# Fitting a minibinder to a cupin protein

The target is a cupin type-2 domain-containing protein from Actinomycetes. Its binding site is a patch of helices, loops and strands, and the binder is a 68-residue miniprotein that faces it with two helices.

Target sequence: MTSTINDRTPTRLEGPGGAYISDPKNATMVMGGSEWDGAPQIPGATLVLHAMGDRTNNSLTFAEVTFPVGQRPWFHTHHSEDEGFFILEGQLTVTVLDDEGQRHTLVTNPGELVWGPQDYAHSYHVTSDVPCKTIIALTPGSTLPGYFAAVQNLELDPNDTAAVEAFCEETHRLYGLEFLPHIPLDV

Starting binder: MIKLTEEEKEEMEKALIEKMEAKKEYDDYLKENYESGLDEEENKEYSEKFKKLSNKVSELVLKYPFNK

Folding the sequences together gives this model.
């Protein structure tokens, strides 16, 4: 039997009114790119986009990711959405900058939620000895899945000043994601 | 990064700016009117404008990266 048979029988994954169970096989992005301290990518991670776009009436992205030990990106600000992390395994330390640039550190353990508010710069850091498995919720109408798709295999050299400037300008312009690579990560 | 045309970039940028402006307008409205009471029709006008523009941003941001 070939896969070209037009079988429209509902699977166990679909229900009335748009109800569904996400299928990780069809919702998974394998992230590539370069590994370095501050990288705005998550090379080697698997991002499972359980819900986004029309599935949530464009009001929520619900994703799952396992961040590798020691992972931390440059500080960045989301200008069009909030970002929450619900920790399933490991530990995620989120540093948020207030209006005066002061750092506020929130250590988040399994079973806890840390909320990164829109327009406040933050960075996250896997501070456990094991990878951090987390659910990421983004609202409203998240740009992050589009961002990760756009940079999935990008090779960015942190020492190439022109490339870094172009990257930061474009991600800010297109995704409202403002990276701040000159803010020190050490806390 | 995924290559986008200038028209696609301009469309995405315009939609994002309009969304952020509408959110600021709605937040300002709420901040000034929450305790005194919200007029139902005024609040609906602000909230529907923001929702429409937010949906447009989401549509474009997902359309171009995932369809290229």
């Amino acid at each position: 039997m070939t896969s070209t048979i037009n079988d429209r029988t509902p699977t166990r994954l679909e229900g009335p009114g748009g109800a569904y169970i996400s299928d990780p096989k069809n919702a998974t992005m394998v992230m590539g790119g370069s590994e370095w301290d501050g990288a705005p990518q998550i090379p080697g991670a698997t991002l499972v986009l359980h819900a986004m776009g029309d599935r949530t009436n464009n009001s929520l992205t619900f994703a799952e990711v396992t961040f590798p030990v020691g992972q931390r990106p440059w500080f960045h600000t989301h200008h069009s959405e909030d970002e929450g992390f619900f920790i399933l395994e490991g530990q995620l330390t989120v540093t948020v900058l207030d209006d005066e640039g002061q750092r506020h550190t929130l250590v988040t353990n399994p079973g806890e939620l840390v909320w990164g508010p829109q327009d406040y710069a933050h960075s996250y850091h896997v501070t456990s000895d094991v990878p951090c498995k987390t659910i990421i919720a983004l609202t409203p109408g998240s740009t992050l899945p589009g961002y990760f798709a756009a940079v999935q295999n990008l090779e960015l050299d942190p020492n190439d000043t022109a490339a870094v400037e172009a990257f930061c300008e474009e991600t800010h312009r297109l995704y409202g994601l403002e990276f701040l690579p000159h803010i020190p990560l050490d806390v | 990064m995924i290559k986008l045309t200038e028209e696609e970039k301009e469309e995405m940028e315009k939609a994002l700016i309009e969304k952020m402006e509408a959110k600021k307008e709605y937040d300002d409205y709420l901040k000034e009117n929450y305790e005194s009471g919200l007029d139902e029709e005024e609040n609906k006008e602000y909230s529907e404008k923001f929702k429409k523009l937010s949906n447009k941003v989401s549509e474009l941001v997902l359309k171009y990266p995932f369809n290229k």

All structures and binding effects described here are computed by a model, not measured. Each mutant is compared with the parent sequence, the best design so far, and its substitution is carried forward only if computed binding goes up.

## 1. F66I

Problem: The binder's Phe66, at the end of helix 2, rests on the target's Met29 and Ala149. What happens with a branched isoleucine there?

Solution: Computed binding goes down. Ile66 keeps the target's Ala149 and touches Ile5 and Gly146, but loses Met29. The ring's greater reach probably matters.

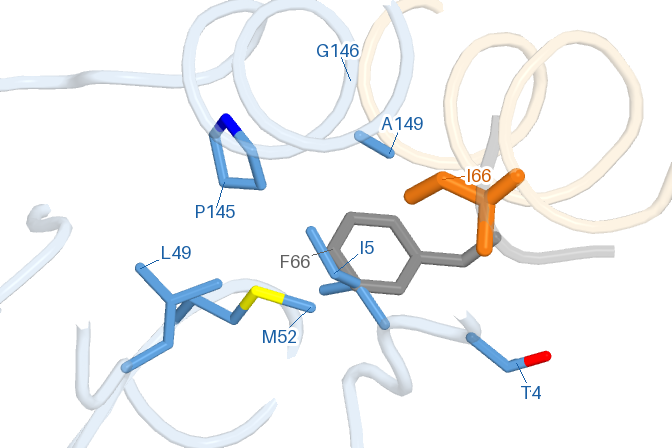
F66I near the target's Ile5, Gly146 and Ala149, with the old side chain gray, the new one orange and target residues blue. Dashes in these pictures mark polar contacts in a single prediction; the text goes by what most predictions agree on, which may be fewer bonds.

## 2. P65V

Problem: Next door, the binder's Pro65 lies against the target's Gly146. How does valine compare?

Solution: Computed binding holds about steady, so proline stays. Val65 adds the target's Ala150, while the binder's Phe50 and Val61 lose contacts. These changes may cancel out.

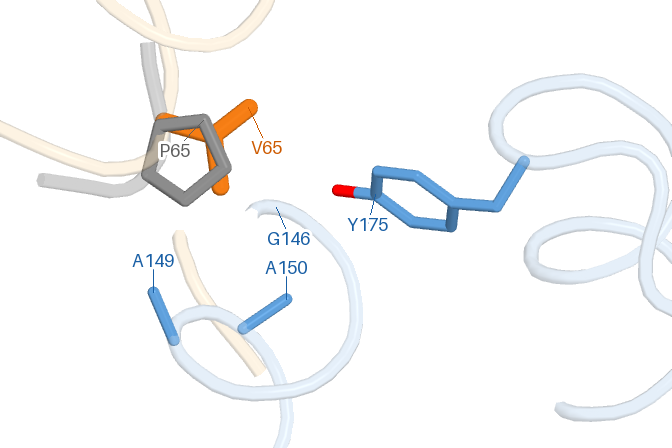
P65V beside the target's Gly146, Ala149 and Ala150.

## 3. V57Y

Problem: Val57, on binder helix 2, only grazes the target's Thr143. What does a tyrosine do here?

Solution: Computed binding goes up sharply, and this mutant becomes the parent sequence. Tyr57 presses against Thr143 and hydrogen-bonds to the backbone of the target's Leu174. Its ring likely bridges a gap, delivering a hydroxyl that valine lacks. The binder's Leu62 also gains contact with the target's Ser142 and Pro145.

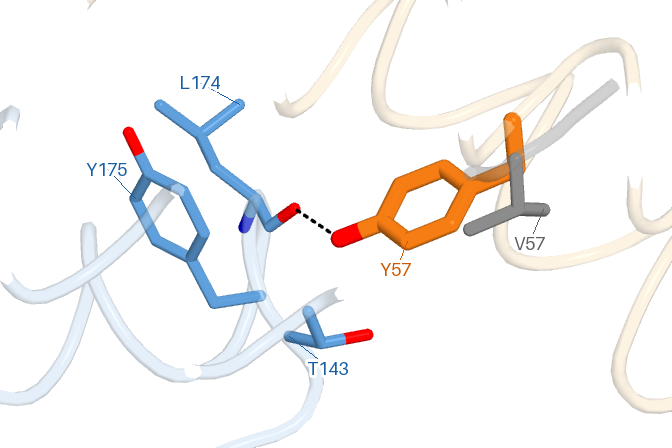
V57Y with the target's Thr143, Leu174 and Tyr175.

## 4. F66L

Problem: In the new parent sequence, Phe66 nestles among the target's Arg8, Leu49, Met52, Pro145 and Ala149, and its backbone hydrogen-bonds to Arg8. Can leucine fill that role?

Solution: Computed binding goes far down. Leu66 retains only Ala149, and the binder's Ile2 lets go of the target's Ala150. Hydrophobicity alone seems insufficient where a broad ring can touch several surfaces.

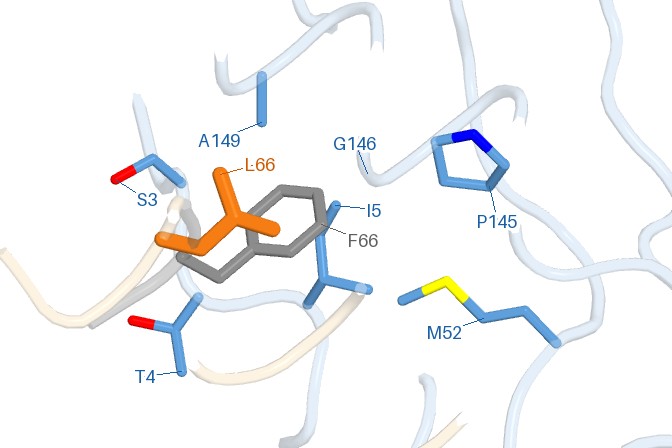
F66L near the target's Met52, Pro145 and Ala149.

## 5. S58R

Problem: Ser58, on binder helix 2, sits against the target's Asn58. What follows from a long, charged arginine?

Solution: Computed binding goes down steeply. The model cannot place this mutant reliably, so its contacts are unknown. Arginine may simply be too large for the space.

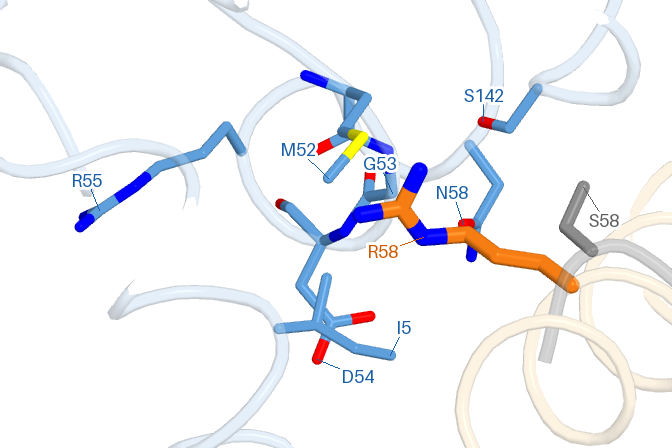
S58R laid onto the parent sequence's pose, near the target's Met52, Asn58 and Ser142.

## 6. L62T

Problem: One turn along, the binder's Leu62 touches the target's Met52, Ser142 and Pro145. How does threonine fare?

Solution: This substitution sends computed binding far down. Thr62 reaches only Met52, suggesting that a shorter, more polar side chain underfills this largely nonpolar spot.

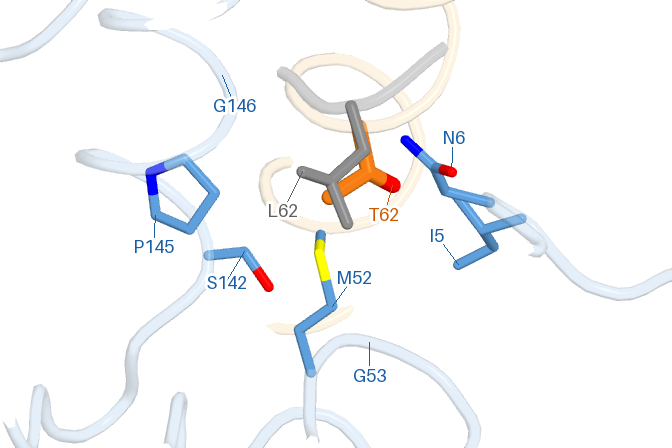
L62T among the target's Met52, Ser142 and Pro145.

## 7. L16N

Problem: On binder helix 1, Leu16 leans on the target's Tyr175. What if it becomes asparagine, similar in size but polar?

Solution: Computed binding goes down. Asn16 leaves Tyr175 and hydrogen-bonds to the backbone of the target's Arg173, while the binder's Met1 loses its packing. The new bond apparently cannot repay the lost nonpolar contact.

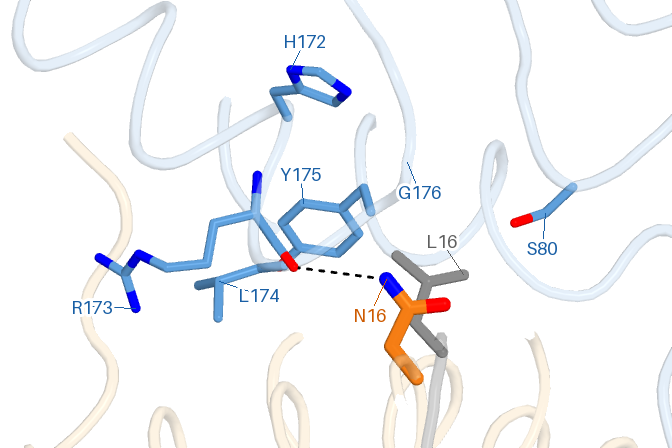
L16N beside the target's Arg173 and Tyr175.

## 8. F50I

Problem: Phe50, on binder helix 2, covers the target's Pro140. What is the effect of isoleucine?

Solution: Down goes computed binding. Ile50 makes no lasting contact with the target. Isoleucine also branches close to the backbone, which may suit the helix less well.

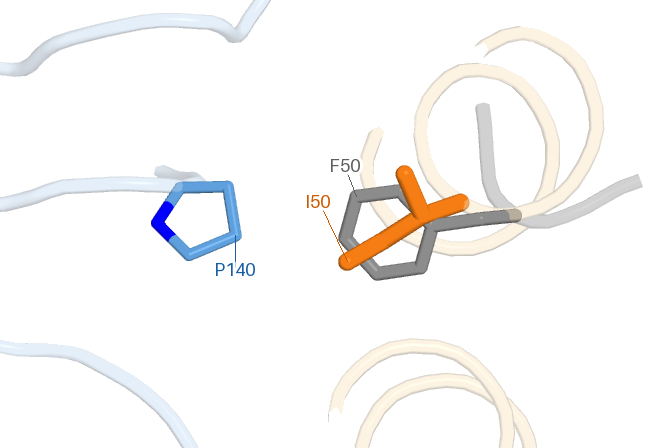
F50I next to the target's Pro140.

## 9. F50L

Problem: What if the binder's Phe50, still against the target's Pro140, becomes leucine instead?

Solution: Computed binding is essentially unchanged, and phenylalanine stays. Leu50 also loses Pro140, so that contact cannot by itself explain the isoleucine result. Leucine's greater preference for helices might account for the difference.

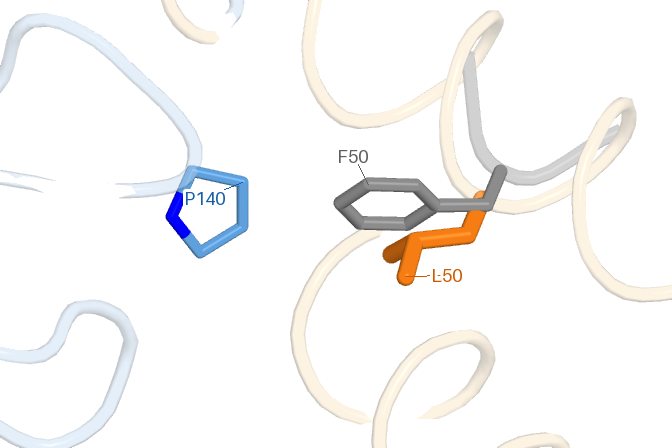
F50L next to the target's Pro140.

## 10. F66Q

Problem: The binder's Phe66 touches both the target's charged Arg8 and nonpolar residues such as Leu49 and Met52. Does glutamine suit this setting?

Solution: Computed binding goes down by a wide margin. Gln66 merely brushes the target's Asp7, and the binder's Ile2 again loses the target's Ala150. Like isoleucine and leucine here, it points to a preference for a large aromatic ring.

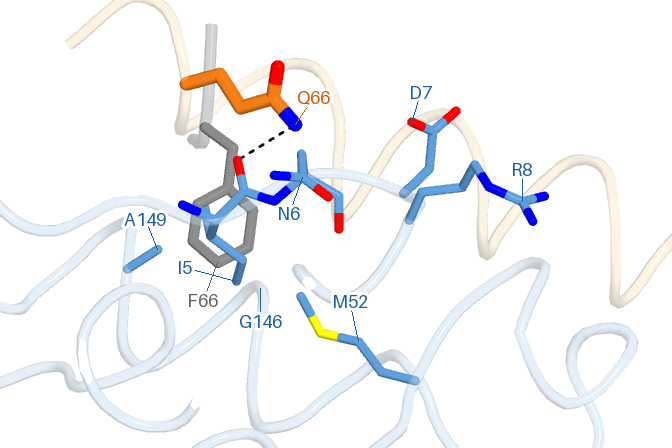
F66Q near the target's Asp7, Arg8 and Met52.

## 11. E13W

Problem: Glu13, on binder helix 1, forms a salt bridge with the target's Arg173. What does tryptophan make of that neighbor?

Solution: Computed binding goes down markedly. Trp13 touches the target's His172 and Arg173, but the binder shifts, and its Glu6 also loses a salt bridge to Arg173. That arginine seems to favor a negative partner over a bulky one.

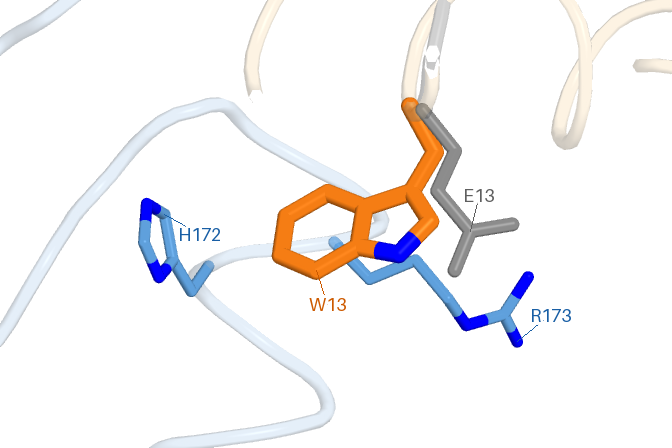
E13W by the target's His172 and Arg173, with the old binder laid onto the new pose.

## 12. K51S

Problem: Lys51, on binder helix 2, lies along the target's Asn57 and hydrogen-bonds to its backbone. How does a small serine do?

Solution: With serine, computed binding goes down. Ser51 has no steady partner, probably because it is too short to reach that loop.

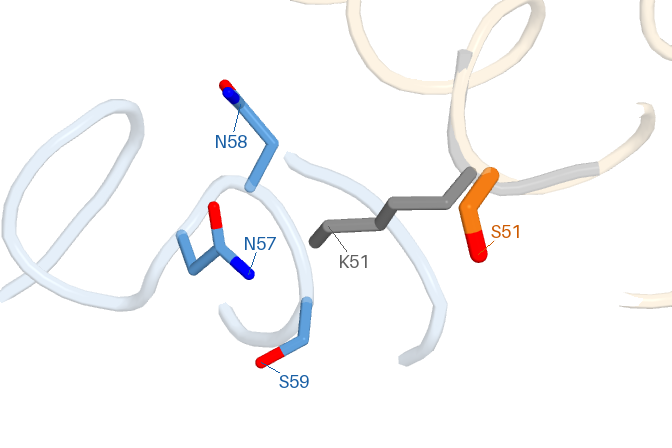
K51S opposite the target's Asn57, Asn58 and Ser59.

## 13. K9M

Problem: On binder helix 1, Lys9 makes a salt bridge with the target's Glu170 and rests on Leu174. What changes with an uncharged methionine?

Solution: Computed binding goes a long way down. Met9 still touches both residues but cannot form the salt bridge, which suggests that the charge is what counts.

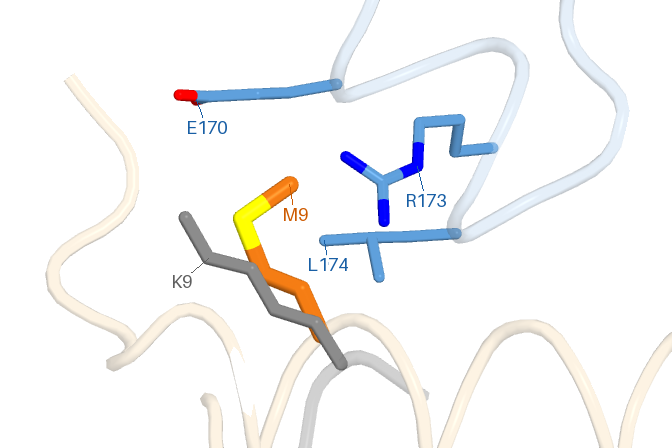
K9M with the target's Glu170, Arg173 and Leu174.

## 14. S54M

Problem: Ser54, on binder helix 2, hardly reaches the target's Asn58 and Pro140. What happens with methionine?

Solution: Computed binding goes up, and S54M joins V57Y in the parent sequence. Met54 settles against both residues, its long, flexible side chain likely filling space between the two target loops.

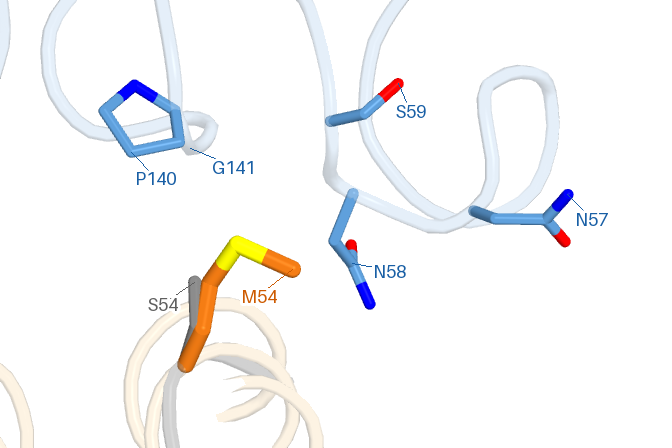
S54M near the target's Asn58 and Pro140.

## 15. E6P

Problem: Glu6, early in binder helix 1, forms a salt bridge with the target's Arg173. How does a rigid proline compare?

Solution: The mutant's computed binding goes down. Pro6 makes no persistent target contact, and the binder's Phe66 slips from the target's Met29 and Leu49. The missing charge pair is a plausible cause.

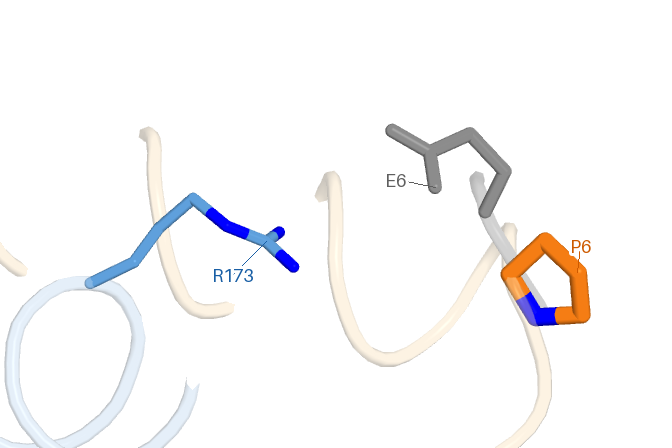
E6P beside the target's Arg173.

## What this target wants

The best design is V57Y+S54M, with computed binding far above the start and a confidently predicted interface.

Final binder: MIKLTEEEKEEMEKALIEKMEAKKEYDDYLKENYESGLDEEENKEYSEKFKKLMNKYSELVLKYPFNK

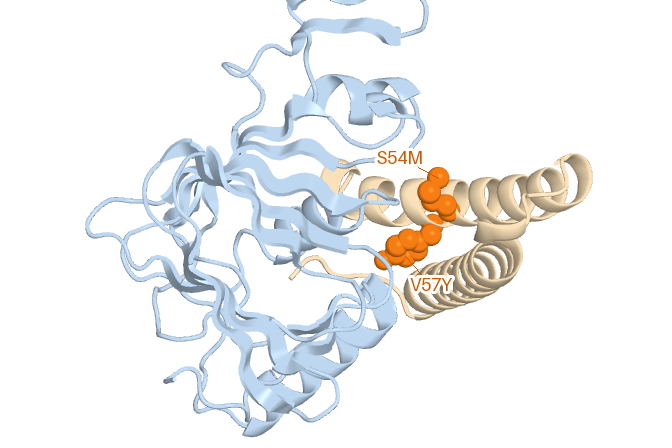
The final complex, with the target pale blue, the binder pale orange and the V57Y+S54M side chains as orange spheres.

On binder helix 2, the predictions favor large side chains that reach the target: tyrosine at 57 for its hydrogen bond to the target backbone, methionine at 54, leucine at 62 and phenylalanine at 66. They also favor a long lysine at 51 and a small serine at 58. Position 50 tolerates leucine but not isoleucine, and 65 tolerates valine.

On binder helix 1, they favor matching charges, with Lys9 facing the target's Glu170, and Glu6 and Glu13 facing the target's Arg173. Position 16 does better with a nonpolar leucine against the target's Tyr175.

The predictions argue against removing those charges, putting arginine at 58, making 16 or 62 polar, or giving up the ring at 66.